# Design review: an antibody Fv against a Pseudomonas STN domain

A tyrosine on a helix gives this site its character: a broad aromatic side chain beside a strand that carries both greasy residues and a lone glutamate. The target is an STN domain-containing protein from Pseudomonas, and the sequence shown may be only one domain of it. The binder is an antibody Fv, a heavy and a light variable domain.

Target sequence: MACSLADQRDYSIAGGTLSNALLEVGRLNGCSIVFDPGLISQMHSDGVRGHFSGYDVARMLLHSSGFELVLTANGTLTLQPADIQVKRTSAGRGV

Starting design: VH: QVQLLQSGAELVRPGSSVKISCKASGYTSSYYLMHWVKQRPGQGLEWIGQIFMHDGGTHYNGNFRDKATLTADKSSSTAYMHLSSLTSEDSAVYFCARSRFVSTRFLYWGQGTLVTVSA VL: DIQMTQSPASLSVSVGETVTITCRASENIYRDLIWYQQKQGKSPQLLVYAASRLADGVPSRFSGSGSGTQYSLKINSLQSEDFGSYYCQHSLMSPYTFGAGTKLEIK

In silico complex, binder last:
């Protein structure tokens, strides 16, 4: 099953670590997400509840983290700095 | 160094359709999003939708779901937008714009394609 | 859909002045706000993202600020190359709507 973030889905991702929230988005969308857990280990998420595309949920979870989700050539999703400076902040917004 | 080159201006009649192309050049992979944006004369910008160049997955502004169809040819690094059932409301400049995957931050823009719908 | 209300619609100013453009979202957008600059006859160019982060190559006389529903773009010591149109856009959830724009004209 190929990774797809385009479909809108009902999300109910509980608050917790940002790492766990991202992995859950990956699982729900058939996407493999691999990253160094040290990059975001201290970051928390308020979770996400609502009807969104996977694109929008990933962006909401990573908001203010200093990272964005990118797809590698081998089909794996990973984190990349959004700019040269990375801020350590909590991320995630619910509706 | 990434450049987006769009197809030339179109003068078309109401009720017809048009297909606009946007070719990425420079060193590029298919692992990015191409967005399309409409700008009517004297008006602001409207986001039409996005396509993931690698697999052709699309996501649309609901206002354009029955107007625009996005496709991609990853082997030629070319995105296409098909506009159907044209009216004077569709007369505008249409831009393609590129972002990283999952980002809506448009770093690279095409030069724009003017579409004029005239009876 | 989230509406973006941008003001003023146009502004006549002189080189060297300080300009502030505002953008109001119809609901909280959690600083998912982008500013673009569009010079006459050209494509838009990324100026600011995440409400306050300057894109690469953007002069430091530009600054963005705001939170919640209210955001601003400030241009200190305006230069001749800064004239053109400015648009805000939210990127919280689709559709990613733009403000109506602000045309900045030389006095």
């Amino acid at each position: 099953m190929a990774c797809s973030l385009a479909d809108q889905r009902d999300y109910s991702i509980a608050g917790g670590t940002l790492s766990n929230a991202l992995l859950e988005v990956g699982r729900l969308n058939g996407c493999s997400i691999v990253f160094d857990p040290g990059l975001i280990s201290q970051m928390h998420s308020d979770g996400v509840r609502g009807h969104f595309s996977g694109y929008d949920v990933a962006r909401m979870l990573l908001h203010s983290s200093g990272f964005e989700l990118v797809l590698t050539a081998n089909g794996t999703l990973t984190l990349q700095p959004a700019d040269i400076q990375v801020k350590r902040t909590s991320a995630g917004r619910g509706v | 160094q990434v450049q987006l080159l769009q197809s030339g201006a179109e003068l078309v009649r109401p009720g017809s359709s048009v297909k606009i192309s946007c070719k990425a050049s420079g060193y590029t992979s298919s692992y990015y999003l191409m967005h399309w944006v409409k700008q009517r004369p004297g008006q602001g910008l409207e986001w039409i939708g996005q396509i993931f160049m690698h697999d052709g997955g699309t996501h649309y502004n609901g206002n354009f779901r029955d107007k625009a169809t996005l496709t991609a040819d990853k082997s030629s690094s070319t995105a296409y937008m098909h506009l159907s059932s044209l009216t004077s409301e569709d007369s505008a400049v249409y831009f393609c714009a590129r972002s990283r995957f999952v980002s809506t931050r448009f770093l690279y823009w095409g030069q724009g394609t003017l579409v004029t719908v005239s009876a | 859909d989230i509406q973006m209300t941008q003001s003023p619609a146009s502004l006549s100013v002189s080189v060297g002045e300080t300009v502030t453009i505002t953008c109001r979202a119809s609901e909280n957008i959690y600083r998912d706000l982008i500013w673009y600059q569009q010079k006459q006859g050209k494509s838009p160019q990324l100026l600011v993202y995440a409400a306050s982060r300057l894109a690469d190559g953007v002069p430091s006389r530009f600054s963005g600020s705001g939170s919640g529903t209210q955001y601003s773009l400030k241009i200190n010591s305006l230069q001749s190359e800064d004239f053109g149109s400015y648009y805000c856009q939210h990127s919280l959830m689709s559709p990613y709507t733009f403000g109506a724009g602000t045309k900045l004209e030389i006095k």

Binder residues carry the prefix H: or L:, while residues without a prefix belong to the target. Numbers run sequentially along each chain. All structures here were modelled, and every gain or loss in binding is a computer's forecast, not a laboratory observation; whether any design really binds is unknown.

The helix tyrosine is Y55. In the starting design, H:L33, H:F101 and H:V102 lay against it. H:R100 and H:R105 both paired with the glutamate, E68, while the light chain covered D56, R59 and M60 on the helix, and H63 and D83 in nearby loops. This design was the first current lead.

## L:D32L + L:Y49F

L:D32, in CDR-L1, rested against H63, and L:Y49, a framework residue, lay against D83. Leucine removed a charge at the first position, and phenylalanine removed a hydroxyl at the second. The variant came out behind in the prediction, so the current lead stayed. The model found no dependable placement for either new side chain. A likely reason is the polarity lost beside a histidine and an aspartate.

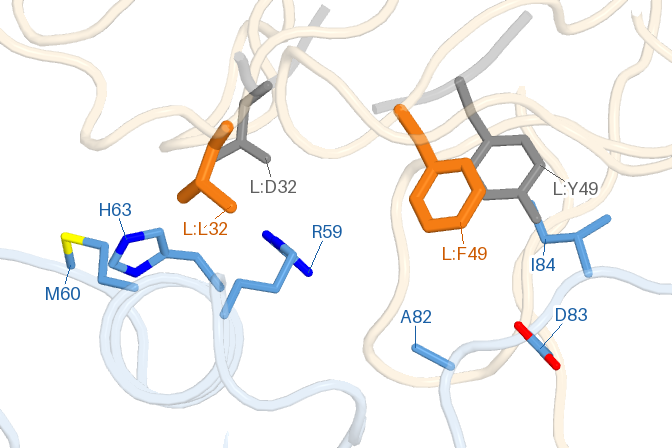
Close-up of L:Y49F and L:D32L with target residues R59, M60, H63, A82, D83 and I84; the old side chains are gray, the new ones orange and the target's blue. Here and below, any dashes link polar atoms that lie close in one sampled model; only those that persist from model to model count as bonds in the text.

## H:R100Y + H:R105A + L:Y49L

Both arginines sat in CDR-H3 and formed salt bridges with E68. H:R100 also lay on Q80 and hydrogen-bonded to the backbone of P81, and H:R105 did the same to the backbone of A82. L:Y49 covered D83. Predicted affinity was lower, and the lead was unchanged. No reliable contacts could be read for the replacements. Leaving E68 without either positive partner probably hurt, though the three mutations cannot be separated.

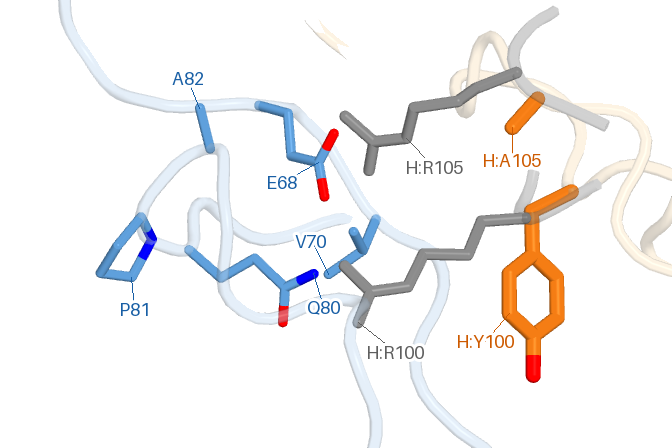
Close-up of H:R100Y and H:R105A with target residues E68, V70, Q80, P81 and A82.

## H:S103D + L:Y30F + L:S94R

H:S103, in CDR-H3, only grazed E68. L:Y30, in CDR-L1, lay against H63, and the backbone of L:S94, in CDR-L3, hydrogen-bonded to D56. Together the mutations were expected to hurt, and they were not carried forward. The new side chains had no trustworthy modelled position. One plausible cause is the aspartate, which put a second negative charge close to E68.

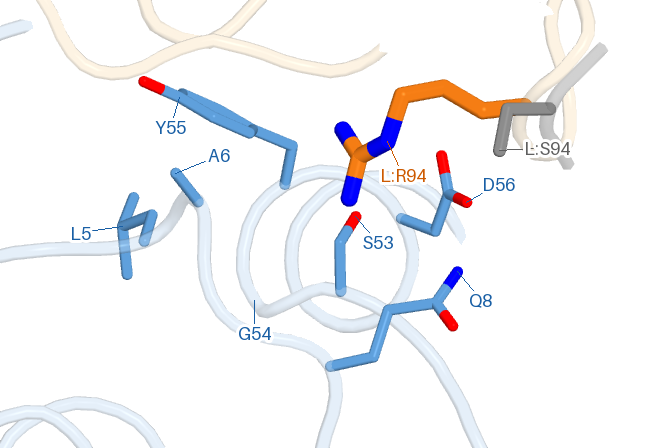
Close-up of L:S94R, laid onto the earlier design's pose, with target residues L5, A6, Q8, S53, G54, Y55 and D56.

## H:L33I + H:R100K

H:L33, in CDR-H1, lay against Y55. H:R100 still held its salt bridge with E68, its contact with Q80 and its hydrogen bond to the backbone of P81. Both replacements were conservative: one greasy residue for another, one positive charge for another. The variant nonetheless came out behind, and the lead stood. Its contacts could not be resolved. Lysine has fewer hydrogen-bonding groups than arginine, so it may not have replaced all of those interactions.

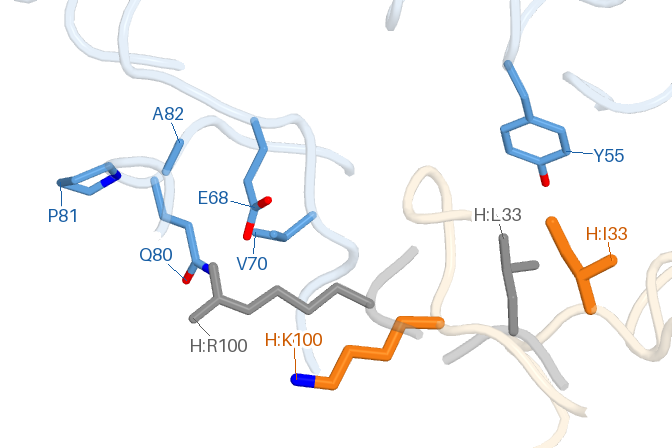
Close-up of H:R100K and H:L33I with target residues Y55, E68, V70, Q80, P81 and A82.

## L:R53L + L:S94G + L:Y96F

L:R53, in CDR-L2, made only marginal contact with D83 and Q85. In CDR-L3, the backbone of L:S94 hydrogen-bonded to D56, while L:Y96 hydrogen-bonded to D56 and R59 and lay along R59. Predicted affinity fell, and the current lead was kept. None of the new residues settled into a clear position. The hydroxyl missing from phenylalanine is a reasonable suspect, since D56 and R59 are both charged.

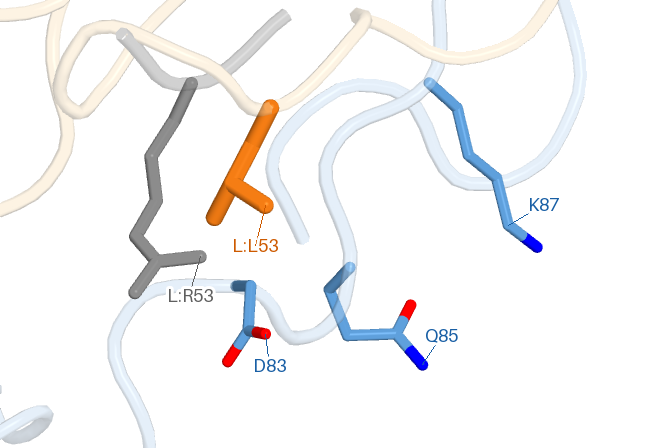
Close-up of L:R53L with target residues D83, Q85 and K87.

## L:Y30L + L:L92T

L:Y30 covered H63, and L:L92, in CDR-L3, covered M60. The first mutation removed an aromatic ring; the second put a polar side chain where a greasy one had been. This pair was also expected to hurt, leaving the lead in place. The model gave no firm contacts for either residue. Threonine is probably a poorer match for the greasy M60, but the pair does not show which change mattered more.

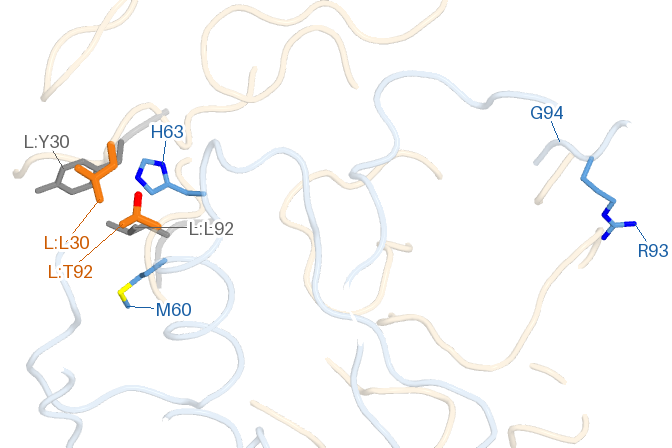
Close-up of L:Y30L and L:L92T with target residues M60, H63, R93 and G94.

## L:Y30T + L:R53N

The same tyrosine beside H63 became a small polar residue, and L:R53, still at the margin near D83 and Q85, lost its charge. The prediction put this variant behind the current lead, which remained. Where the new side chains would sit was unclear. Losing the aromatic surface next to H63 may explain part of the drop.

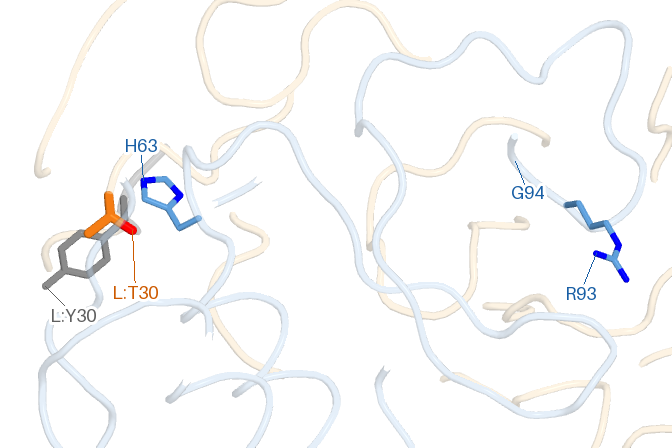
Close-up of L:Y30T with target residues H63, R93 and G94.

## H:M53P + H:F101N

H:M53, in CDR-H2, had no lasting contact with the target. H:F101, in CDR-H3, was buried among L5, Y55, V70, L71 and L77. The variant came out ahead in the prediction and became the current lead. H:N101 kept V70 and L71 and hydrogen-bonded to the backbone of L71, while H:P53 still touched nothing steadily. Elsewhere, H:H59 gained a hydrogen bond to Q8 and L:Y96 settled on D56, but H:R100 lost its salt bridge with E68 and H:V102 left L69. Asparagine's polar group probably helped by bonding to the strand; what proline added is unknown.

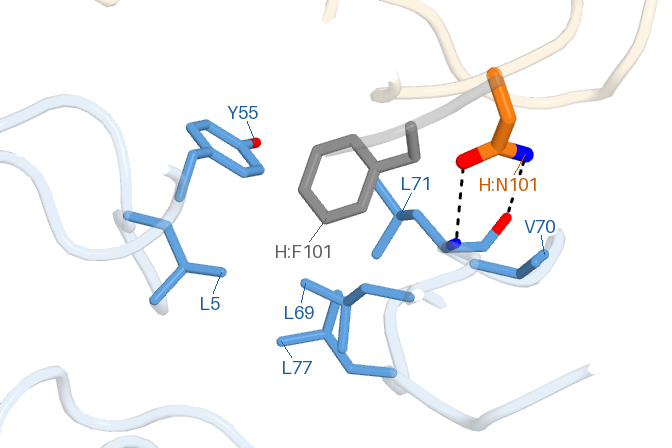
Close-up of H:F101N with target residues L5, Y55, L69, V70, L71 and L77.

## L:S94T

This single mutation added one methyl group at L:S94, whose backbone hydrogen-bonded to D56. Predicted affinity was far lower, so the lead did not change. The threonine had no dependable pose. Because the original bond came from the backbone, the side chain's extra bulk may have disturbed a close fit, but the contacts cannot confirm this.

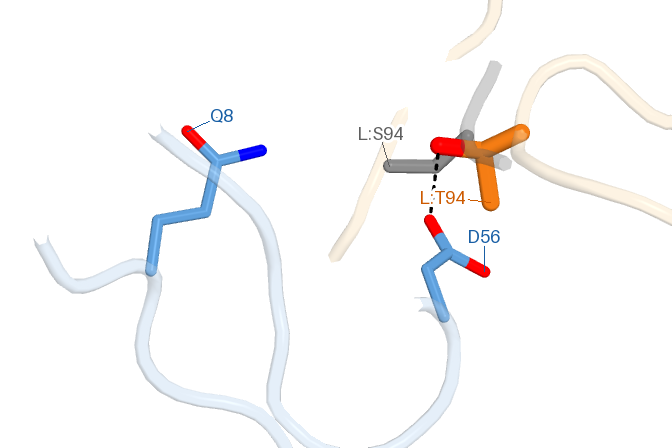
Close-up of L:S94T with target residues Q8 and D56.

## H:V102I

H:V102, in CDR-H3, now lay against Y55 and L71. Isoleucine kept the branched, greasy character and was slightly larger. On its own, the mutation was expected to help, and the variant became the current lead. The pose shifted: H:I102 touched Y55, L69 and V70, and L:M93 reached M60, while H:H59 lost its hydrogen bond to Q8. The extra greasy surface suits this patch, which is the likeliest reason for the gain.

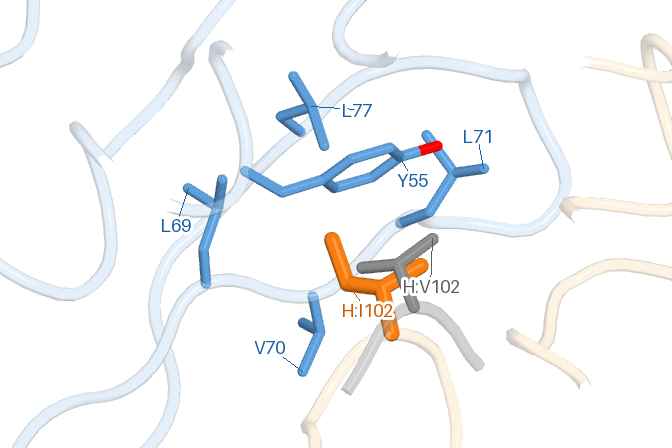
Close-up of H:V102I with target residues Y55, L69, V70, L71 and L77.

## H:R100S + L:Y30F

In this lead H:R100 lay against V86 and V95, no longer pairing with E68. L:Y30 still covered H63. The variant came out far behind, and the lead held. H:S100 had no steady contact, whereas L:F30 stayed on H63; the pose shifted, and H:H59 regained its hydrogen bond to Q8. The short serine's failure to reach the valines may account for some of the loss, although the tyrosine's missing hydroxyl cannot be ruled out.

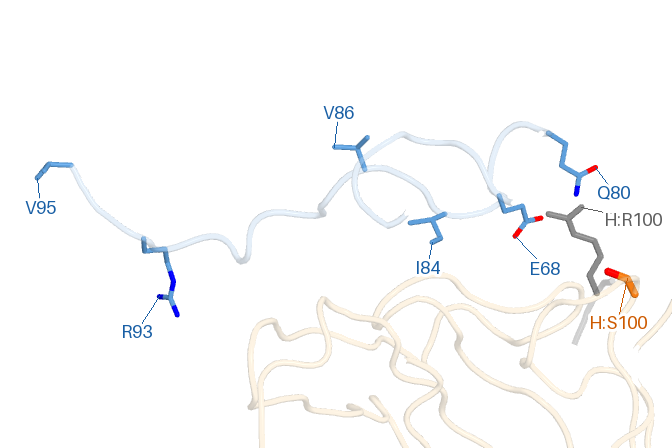
Close-up of H:R100S with target residues E68, Q80, I84, V86, R93 and V95.

## H:G57W + H:R100D

H:G57, in CDR-H2, just brushed A6, and H:R100 remained on V86 and V95. One mutation introduced a very large side chain, and the other reversed a charge. The pair was predicted to bind much more weakly and was dropped. Neither residue could be placed with assurance. Crowding by tryptophan near A6 is a plausible cause, but the charge reversal may also have contributed.

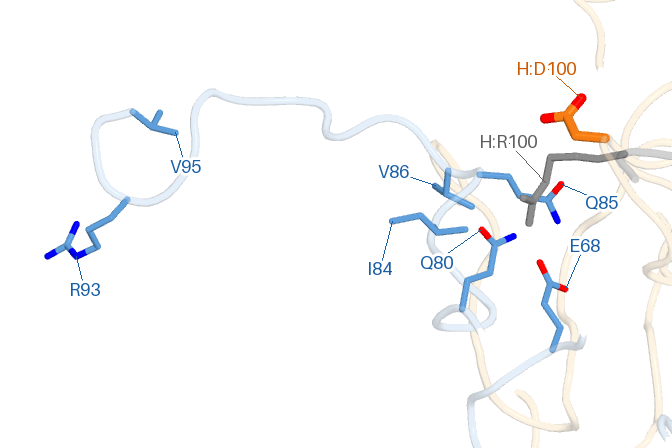
Close-up of H:R100D with target residues E68, Q80, I84, Q85, V86, R93 and V95.

## H:I102T + H:S103G + H:R105N

These three neighbors in CDR-H3 had distinct roles. H:I102 covered Y55, L69 and V70, H:S103 skimmed E68, and H:R105 formed a salt bridge with E68. A large drop in predicted affinity followed, and the current lead stayed. No clear contacts emerged for the new residues. Giving up greasy surface and a charge pair together probably hurt, in shares that cannot be assigned.

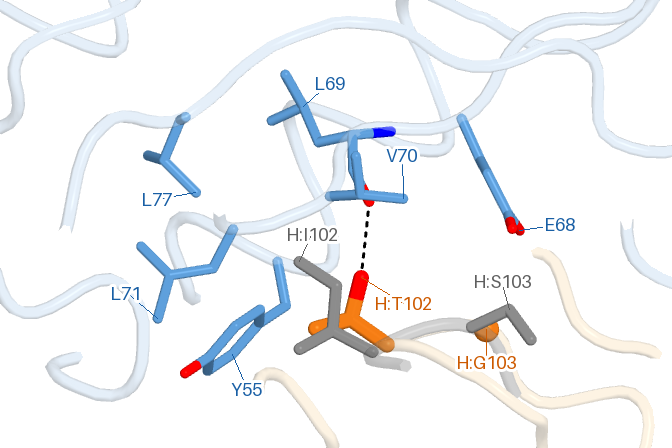
Close-up of H:I102T and H:S103G with target residues Y55, E68, L69, V70, L71 and L77.

## H:G57D

Here the glycine beside A6 was changed alone, to aspartate. The variant came out far behind in the prediction, and the lead was retained. The aspartate's position was not resolved. Glycine has no side chain, so there may simply be little room here for one.

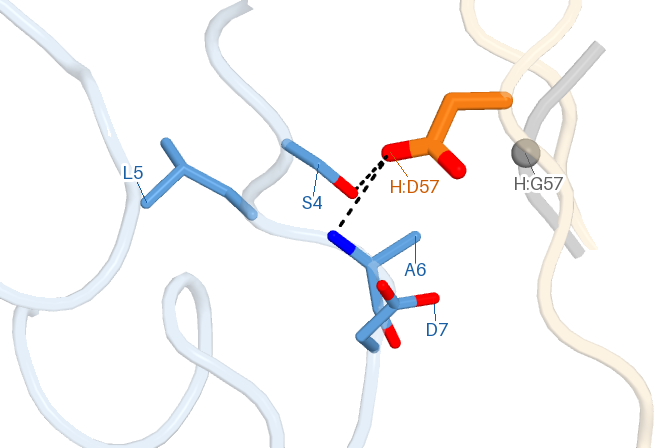
Close-up of H:G57D with target residues S4, L5, A6 and D7.

## L:S91G + L:M93Y

Both positions were in CDR-L3. L:S91 made slight contact with R59, and L:M93 lay across F52, D56 and M60. The variant came out far ahead and became the current lead. L:Y93 touched the same three residues, and L:G91 still only skirted R59. The pose shifted, with H:Y31 gaining G75 but losing T72 and its hydrogen bond to the backbone of A73. These contacts do not explain so large a gain; a tyrosine ring may simply suit F52 and M60 better, and glycine's share is unknown.

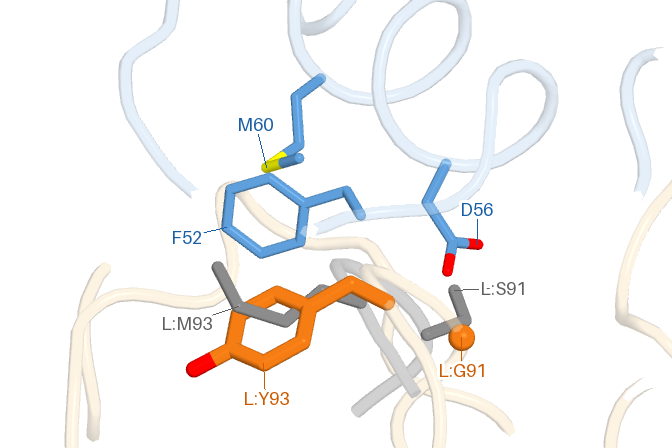
Close-up of L:M93Y and L:S91G with target residues F52, D56 and M60.

## H:L33V + H:R100K + L:R53T

H:L33 still lay against Y55, but H:R100 no longer held any steady contact. L:R53 had moved onto D83 and formed a salt bridge with it. The combination was expected to help, and it was carried forward as the current lead. L:T53 packed against I84 and hydrogen-bonded to the backbone of Q85, while H:V33 and H:K100 made no lasting contact. H:F52 left L71 for A6 and Y55, and H:H59 hydrogen-bonded to the backbone of A6. Threonine's mix of greasy and polar surface may suit this loop, but the gain belongs to the trio.

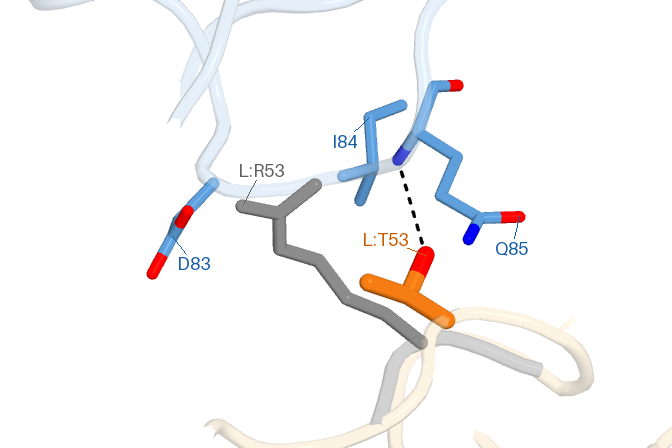
Close-up of L:R53T with target residues D83, I84 and Q85.

## H:Y31T + H:H59N

H:Y31, in CDR-H1, lay on L71 and G75. H:H59, in CDR-H2, touched Q8 and hydrogen-bonded to the backbone of A6. Predicted affinity was essentially level, so the current lead was kept. H:T31 held only L71, H:N59 both touched and hydrogen-bonded to Q8, and H:H54 reached L71. New contacts may have offset those lost.

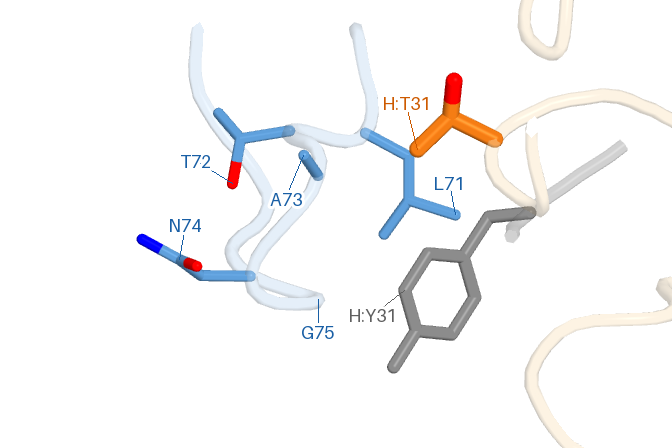
Close-up of H:Y31T with target residues L71, T72, A73, N74 and G75.

## The final design

The overall best was the H:L33V + H:R100K + L:R53T variant, which also carried H:M53P, H:F101N, H:V102I, L:S91G and L:M93Y. Its predicted affinity was far higher than the starting design's.

Final design: VH: QVQLLQSGAELVRPGSSVKISCKASGYTSSYYVMHWVKQRPGQGLEWIGQIFPHDGGTHYNGNFRDKATLTADKSSSTAYMHLSSLTSEDSAVYFCARSKNISTRFLYWGQGTLVTVSA VL: DIQMTQSPASLSVSVGETVTITCRASENIYRDLIWYQQKQGKSPQLLVYAASTLADGVPSRFSGSGSGTQYSLKINSLQSEDFGSYYCQHGLYSPYTFGAGTKLEIK

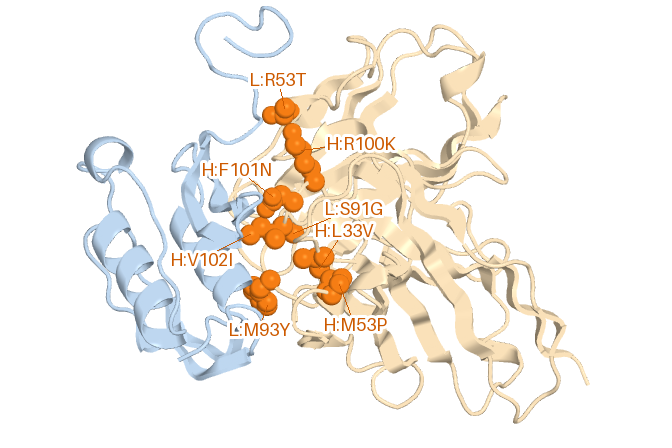
The whole final complex, with the target pale blue, the binder pale orange and the side chains that differ from the start shown as orange spheres.

## What this target wants from a binder

The predictions favored a greasy, branched residue at H:102 against Y55, L69 and V70; isoleucine over valine was tested alone. Beside it, asparagine at H:101 could bond to the backbone of L71, though it arrived together with H:M53P. Arginine at H:105 remained paired with E68, and both variants that replaced it fell behind, always with other changes. H:100 was less clear: lysine was carried forward only after the arginine had lost its steady contacts.

On the light chain, the predictions favored tyrosine at L:93 over F52, D56 and M60, in company with L:S91G. Tyrosines at L:30, L:49 and L:96 faced H63, D83 and D56, and every variant that replaced one came out behind, though never with that mutation alone. Leucine at L:92 suited M60, with the same caveat. Threonine at L:53 worked within a successful trio.

The clearest warnings came from single mutations: avoid aspartate at H:G57 and threonine at L:S94. Tryptophan at H:57 and arginine or glycine at L:94 also sat in losing combinations. Extra negative charge near E68 looks unwise, though that was tested only among other changes. H:31 and H:59 appeared more forgiving, since changing both together left the prediction about level.